The starting design was a 119-residue nanobody that sat with all three CDR loops against a mostly helical face of its target, the core-binding domain of tyrosine recombinase THA_404 from Thermosipho africanus.

Target sequence: MDKVIEMFSDYLAHVRRHSENTLKAYKKDVRKFLTYVGKQINNIERKDVEEFLKALSKGDITGESPRETTISRYISSLNSFFNYLE

Starting binder: EVQLVESGGGLVQPGGSLRLSCAASGFTSDVYEDSWVRQAPGKGLEWVSYITSLGGTTNYADSVKGRFTISRDNSKNTLYLQMNSLRAEDTASYYCAREELLFKPRTVWGQGTLVTVSS

This is the structural model for those sequences.
């Protein structure tokens, strides 16, 4: 988990040239996702992403239902993460 | 394979009501945003309303706020637009659209249903 998140962070910073605030937010989002799924990266399926986002919207991840902008940010960070892994 | 089909359009008098339906089939993602968009005769497209699949957040164009209500019934895979207090300027072809948001985002459109508001 920590190794792949560091590699993703390096990608965002040096290849995509994202701001520090974007890096920080995307790293947190991806860490929450990977903790929830608990699978090795190679075993993660599209349905795992959808199940995580459903749980997030119900408040099961953070203890409360998030704002719509927070859900949108997770969608962006997870799309970015899985695009990086391709 | 994926399809959106609108229904419920027709002729209605000013002040009347109409409910549009949009039946979705063939979609496999639960992470999407559904919209209603309309096109009045001789005009461009005007966004009307959206609803998110996660959290059910809705929003409306100022021109329809308080008169139109977007909703969805997930058990029927159907999006609705309840239109009340209809006016002549609401005359348009109404389209539903679904934007799938994960991985390779795409937008799918229905074929439209005509609403005519006239005396």
């Amino acid at each position: 988990m920590d190794k792949v998140i560091e590699m993703f962070s390096d990608y965002l910073a040096h290849v995509r040239r994202h701001s520090e605030n974007t890096l920080k937010a995307y790293k947190k989002d991806v860490r929450k996702f990977l903790t929830y799924v608990g699978k090795q990266i190679n075993n993660i399926e599209r349905k795992d992403v959808e199940e995580f986002l459903k749980a997030l919207s119900k408040g099961d991840i953070t203890g409360e239902s998030p704002r719509e902008t927070t859900i949108s940010r997770y969608i962006s960070s997870l799309n970015s993460f899985f695009n990086y892994l391709e | 394979e994926v399809q959106l089909v609108e229904s419920g359009g027709g002729l209605v008098q000013p002040g009347g009501s109409l409910r549009l339906s949009c039946a979705a089939s063939g979609f496999t993602s639960d992470v999407y945003e559904d919209s209603w968009v309309r096109q009045a005769p001789g005009k461009g497209l005007e966004w009307v309303s959206y609803i998110t699949s996660l959290g059910g957040t809705t929003n409306y164009a100022d021109s329809v706020k308080g008169r139109f209500t977007i909703s969805r019934d997930n058990s029927k895979n159907t999006l609705y637009l309840q239109m009340n207090s209809l006016r002549a300027e609401d005359t348009a072809s109404y389209y539903c659209a679904r934007e799938e948001l994960l991985f390779k985002p795409r937008t799918v459109w229905g074929q439209g249903t005509l609403v005519t508001v006239s005396s």

All structures and binding changes here came from computation, not from laboratory measurement. Residues are numbered sequentially along each chain, not by an antibody scheme.

In the binder's CDR1, S29 hydrogen-bonded to target E50, D30 formed a salt bridge with target K54, and V31 lay against target E50, L53 and I75. In CDR2, L54 rested on target L53, K54 and I71, while T52 and T57 met target E68. In CDR3, L101, L102 and F103 covered a largely nonpolar patch including target V49, I75 and F82. Each step made one replacement in the reference, the best design so far.

## Step 1: D30N

In summary, the predicted direction of binding for D30N was downward. Asparagine kept this CDR1 position's backbone hydrogen bond to target E50 but lost the salt bridge to target K54, which also lost touch with binder L54. The charge pair probably outweighed any repulsion from target E50.

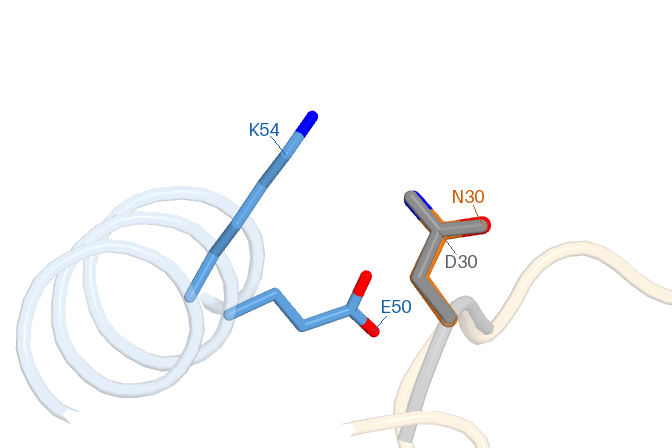
D30N beside target E50 and K54, with the old side chain gray, the new one orange and target residues blue. Each close-up shows one of several predicted models, with close polar atoms joined by dashes; the discussion ignores those that don't recur across predictions.

## Step 2: L54F

Binding was modelled for L54F, which hurt it badly. The CDR2 leucine had fitted against target L53, K54 and I71, whereas the variant could not be placed reliably. The ring may have been too bulky for that space.

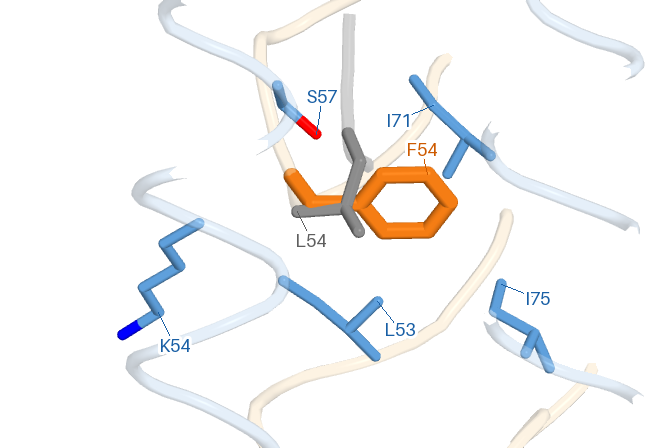
L54F with target L53, K54 and I71.

## Step 3: D30L

With D30L, the binder was expected to bind less strongly. Leucine kept the backbone hydrogen bond and leaned on target E50, but gave up the salt bridge, and binder L54 and L102 lost contact with target K54 and E50, respectively. Nonpolar contact seemed a poor substitute for charge.

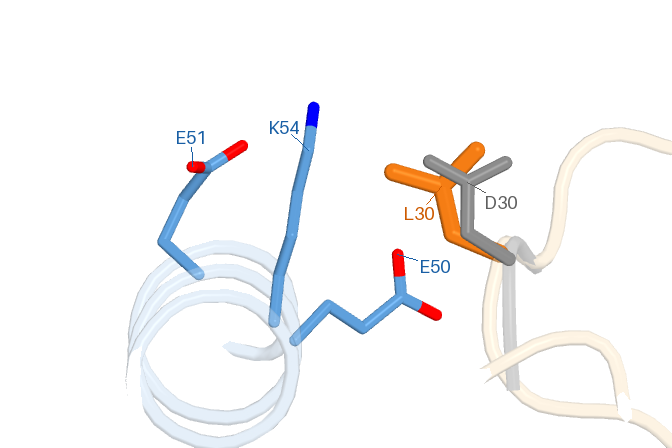
D30L near target E50, E51 and K54.

## Step 4: F103Q

Basically, F103Q pushed predicted binding sharply downward. The CDR3 phenylalanine had lain against target R46, V49 and F82. No dependable arrangement emerged with glutamine, whose flexible, polar side chain probably could not replace a broad nonpolar ring.

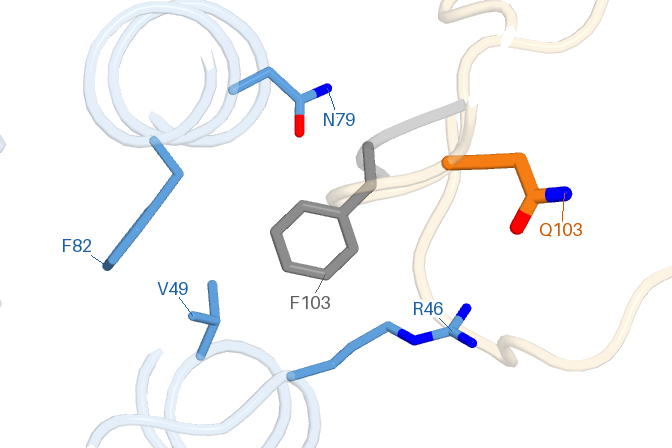
F103Q among target R46, V49, N79 and F82.

## Step 5: L54D

For L54D, the direction of computed binding was steeply downward, and the binder's placement became uncertain. In leucine's position, aspartate would bring a charge against nonpolar target L53 and I71, where shedding its water would likely be costly.

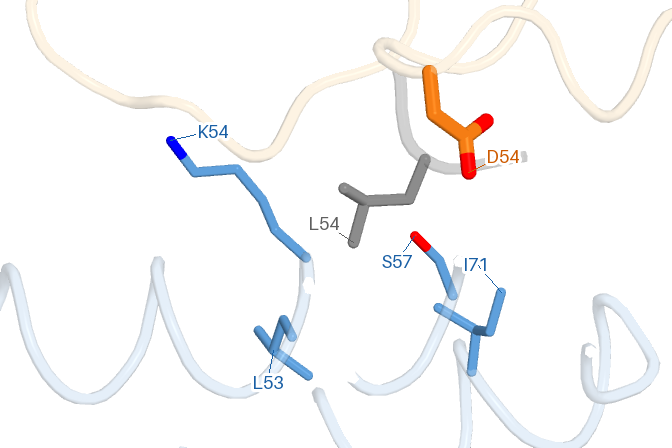
L54D laid onto the reference pose, near target L53, K54 and I71.

## Step 6: L102E

When L102E was evaluated, it hurt predicted binding severely. This CDR3 leucine had touched target V49, E50 and L53, and the variant gave no trustworthy complex. Glutamate plausibly both removed nonpolar contact and repelled target E50.

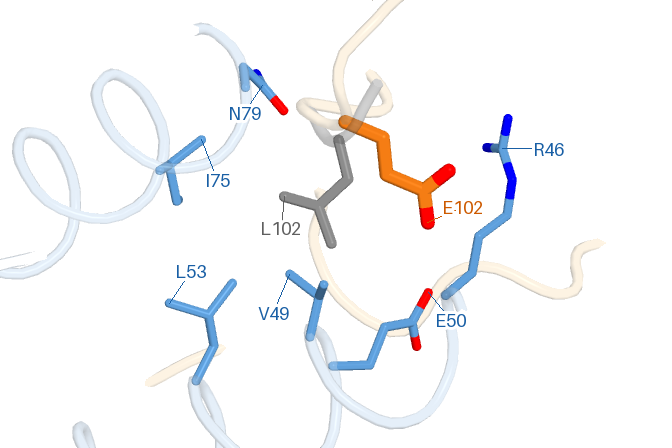
L102E superimposed on the reference pose, with target V49, E50 and L53.

## Step 7: D30T

Given D30T, the binder was predicted to hold the target less tightly. Threonine added a hydrogen bond to target E50, but the salt bridge disappeared, as did the contacts of binder T52 with target E68 and binder L102 with target E50. All three neutral replacements had fallen short, suggesting that the negative charge mattered.

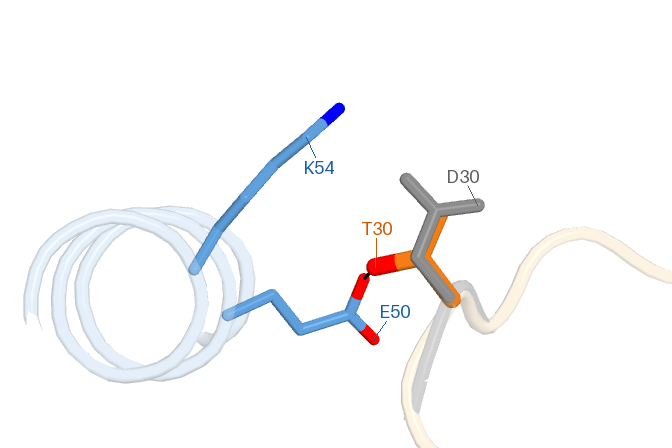
D30T beside target E50 and K54.

## Step 8: V31L

In essence, V31L drove modelled binding far downward. The CDR1 valine had nestled against target E50, L53 and I75, and with leucine the binding position was unresolved. Both residues are nonpolar, so size or shape was the likely problem.

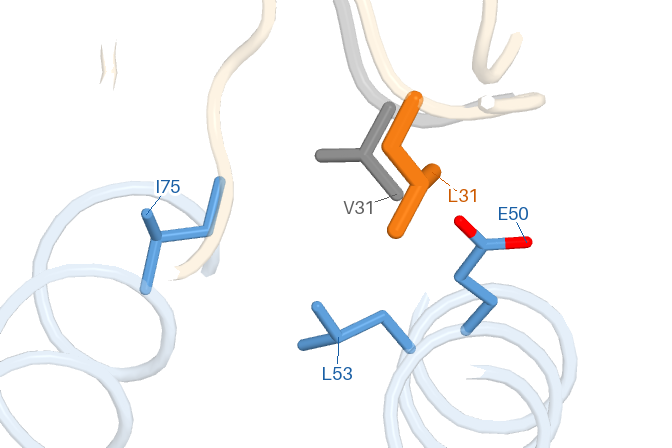
V31L with target E50, L53 and I75.

## Step 9: F103H

For F103H, predicted binding pointed strongly downward, and the complex could not be modelled with confidence. Histidine kept a ring, but a smaller, more polar one that presumably suited target V49 and F82 poorly.

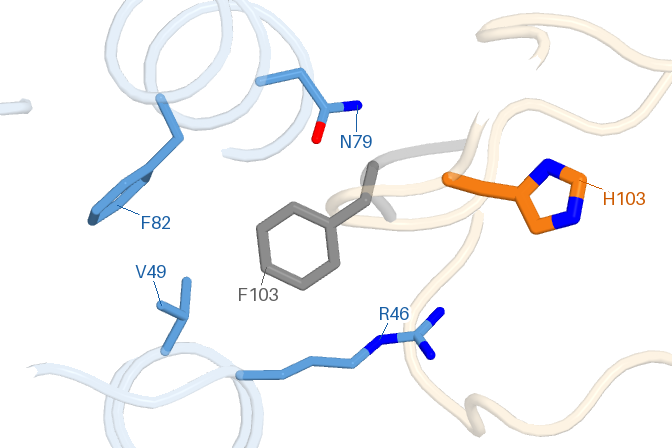
F103H among target R46, V49, N79 and F82.

## Step 10: L102Y

Binding was computed for L102Y, which hurt it greatly. The variant's placement was too doubtful to show contacts. Tyrosine's bulk and hydroxyl may have been hard to accommodate where leucine had met target V49 and L53.

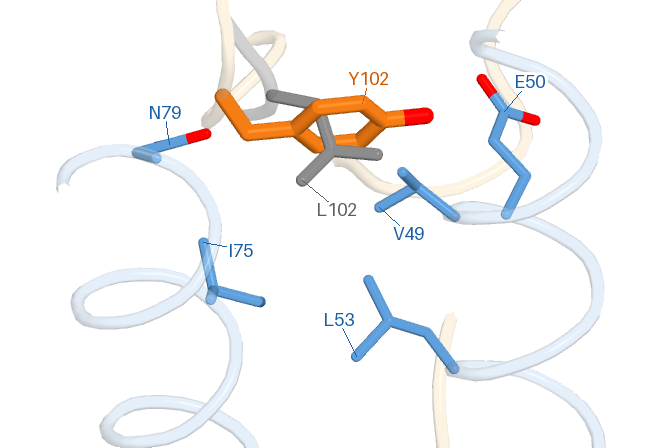
L102Y laid onto the reference pose, near target V49, E50 and L53.

## Step 11: E33R

With E33R, the binder was expected to bind much more strongly. The CDR1 glutamate had made no consistent target contact, and arginine only grazed target E68. Binder Y50 gained a hydrogen bond and close contact with that target residue, while binder T57 lost its hydrogen bond to it.

These small shifts hardly explained so large a gain. Possibly, reversing a charge near acidic target E68 turned repulsion into attraction, which needs no direct contact. This variant became the reference.

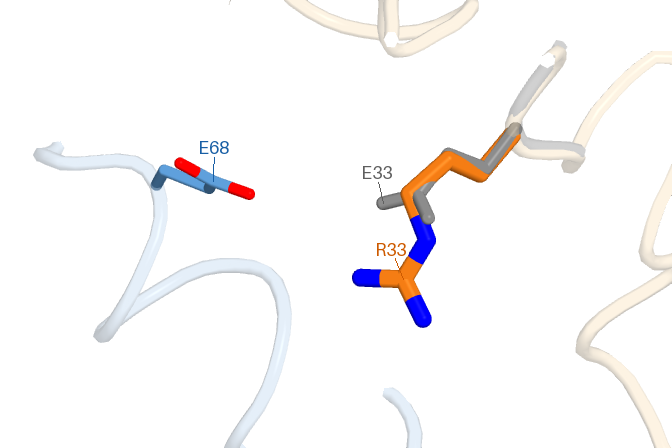
E33R and target E68.

## Step 12: F103Y

Basically, F103Y moved predicted binding downward from the new reference. Tyrosine stayed against target R46 and V49 and added a hydrogen bond to the backbone of R46, but lost contact with target F82. The new bond apparently did not repay that aromatic contact.

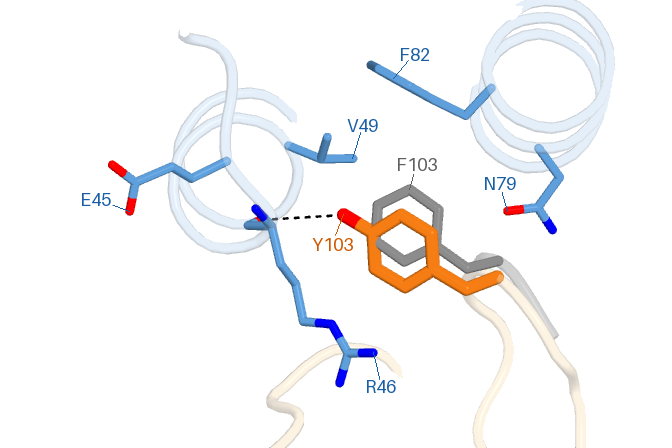
F103Y with target R46, V49, N79 and F82.

## Step 13: G55L

For G55L, the direction of computed binding was upward. The CDR2 glycine had only brushed target S57, whereas leucine reached across target S57, P66, R67, E68 and I71. Covering this surface probably supplied the gain.

Elsewhere, binder T52 and T57 took over from Y50 in hydrogen-bonding to target E68, binder L102 reached target I75, and binder V31 left target E50. The reference now carried E33R and G55L.

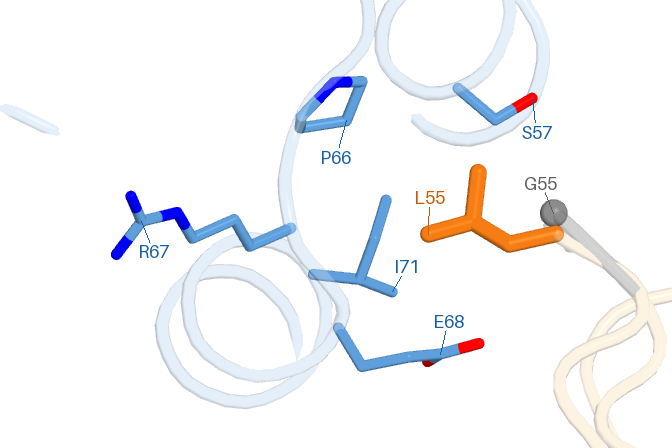
G55L with target S57, P66, R67, E68 and I71.

## Step 14: T52N

Binding was modelled for T52N, which hurt it. The CDR2 threonine had pressed against target E68 and hydrogen-bonded to it, but asparagine scarcely reached it. Binder L54 and T57 also lost packing with target I71 and E68, respectively. Renewed contacts from binder Y50 and V31 seemingly could not compensate.

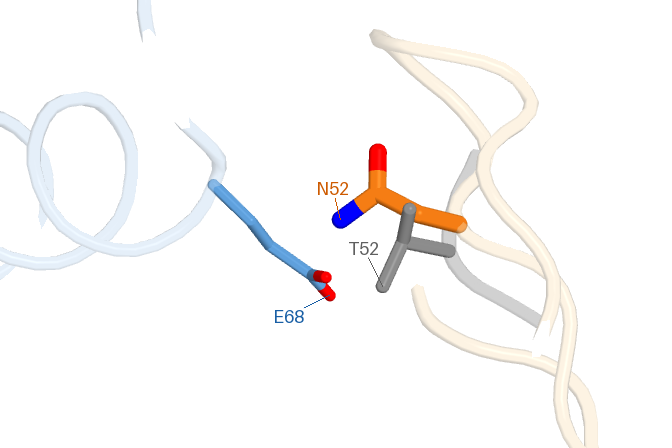
T52N beside target E68.

## Step 15: S29T

With S29T, the binder was predicted to bind about as strongly as before. Either residue at this CDR1 position hydrogen-bonded to target E50, so the extra methyl group appeared to matter little. The reference kept serine.

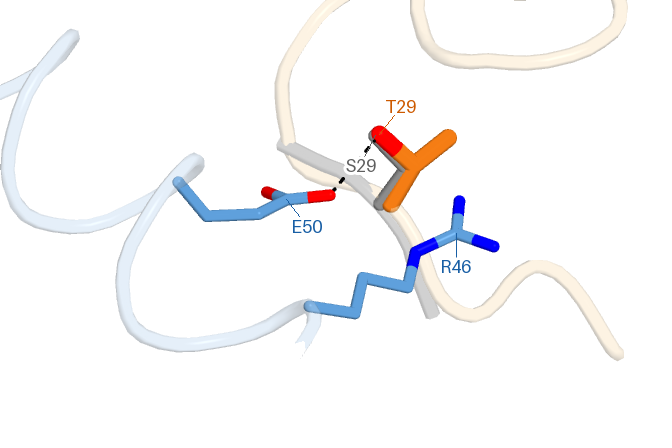
S29T near target R46 and E50.

## Step 16: L102F

Put simply, L102F pushed computed binding downward. The ring kept target V49 but traded target E50, L53 and I75 for R46, L78, N79 and F82. Binder F103 meanwhile lost target R46 and V49, suggesting that the neighbouring rings competed for one surface.

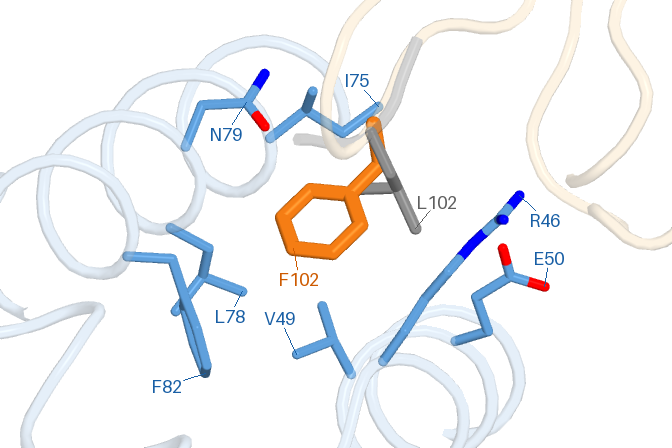
L102F among target R46, V49, L78, N79 and F82.

## Step 17: V31L

For V31L, now made alongside E33R and G55L, the predicted direction was again sharply downward. Leucine kept target L53 but exchanged target I75 for E50. Binder L54 gained contact with target S57, and binder K104 a salt bridge to target E86, yet these apparently could not offset losing valine's compact fit.

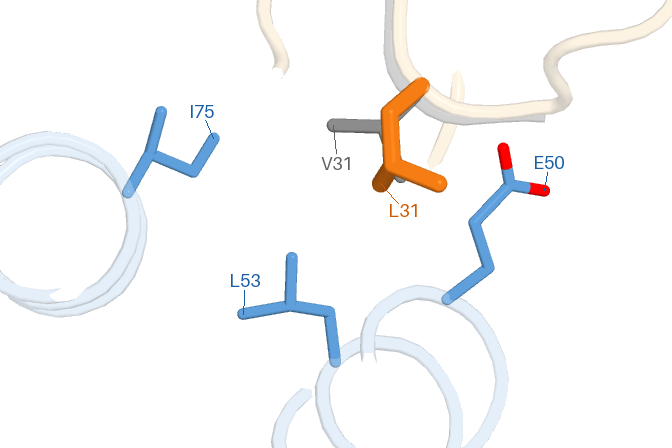
V31L beside target E50, L53 and I75.

## The resulting design

The best design carried E33R and G55L. Its interface was confidently modelled, and its predicted binding was far better than the start's.

Final binder: EVQLVESGGGLVQPGGSLRLSCAASGFTSDVYRDSWVRQAPGKGLEWVSYITSLLGTTNYADSVKGRFTISRDNSKNTLYLQMNSLRAEDTASYYCAREELLFKPRTVWGQGTLVTVSS

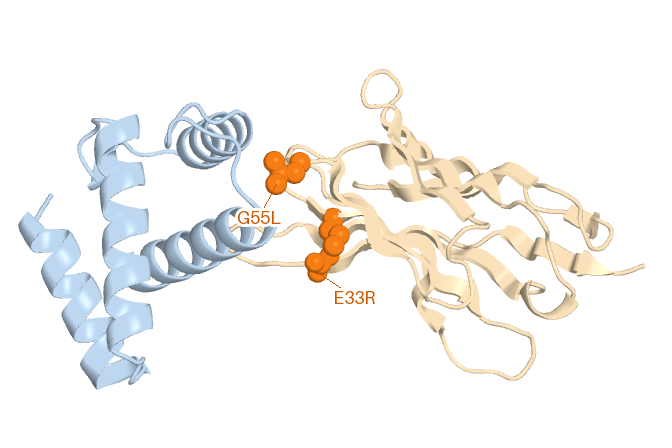
The whole final complex, with the target pale blue, the binder pale orange and binder R33 and L55 as orange spheres.

Against this target, the predictions favored closely sized nonpolar side chains on the binder: valine at 31, leucine at 54 and 102, and phenylalanine at 103, together covering target V49, L53, I71, I75 and F82. Leucine at 55 extended the interface onto the target's P66 and R67 loop, and the backbones of binder L101 and F103 hydrogen-bonded to target N79.

Around this core, they favored aspartate at binder position 30 for target K54, a small hydroxyl residue at 29 for target E50, and threonine at 52 and arginine at 33 near target E68. The things to avoid were polar, charged or bulkier replacements at binder positions 31, 54, 102 and 103, wherever tried, along with a neutral residue at 30 and glutamate at 33.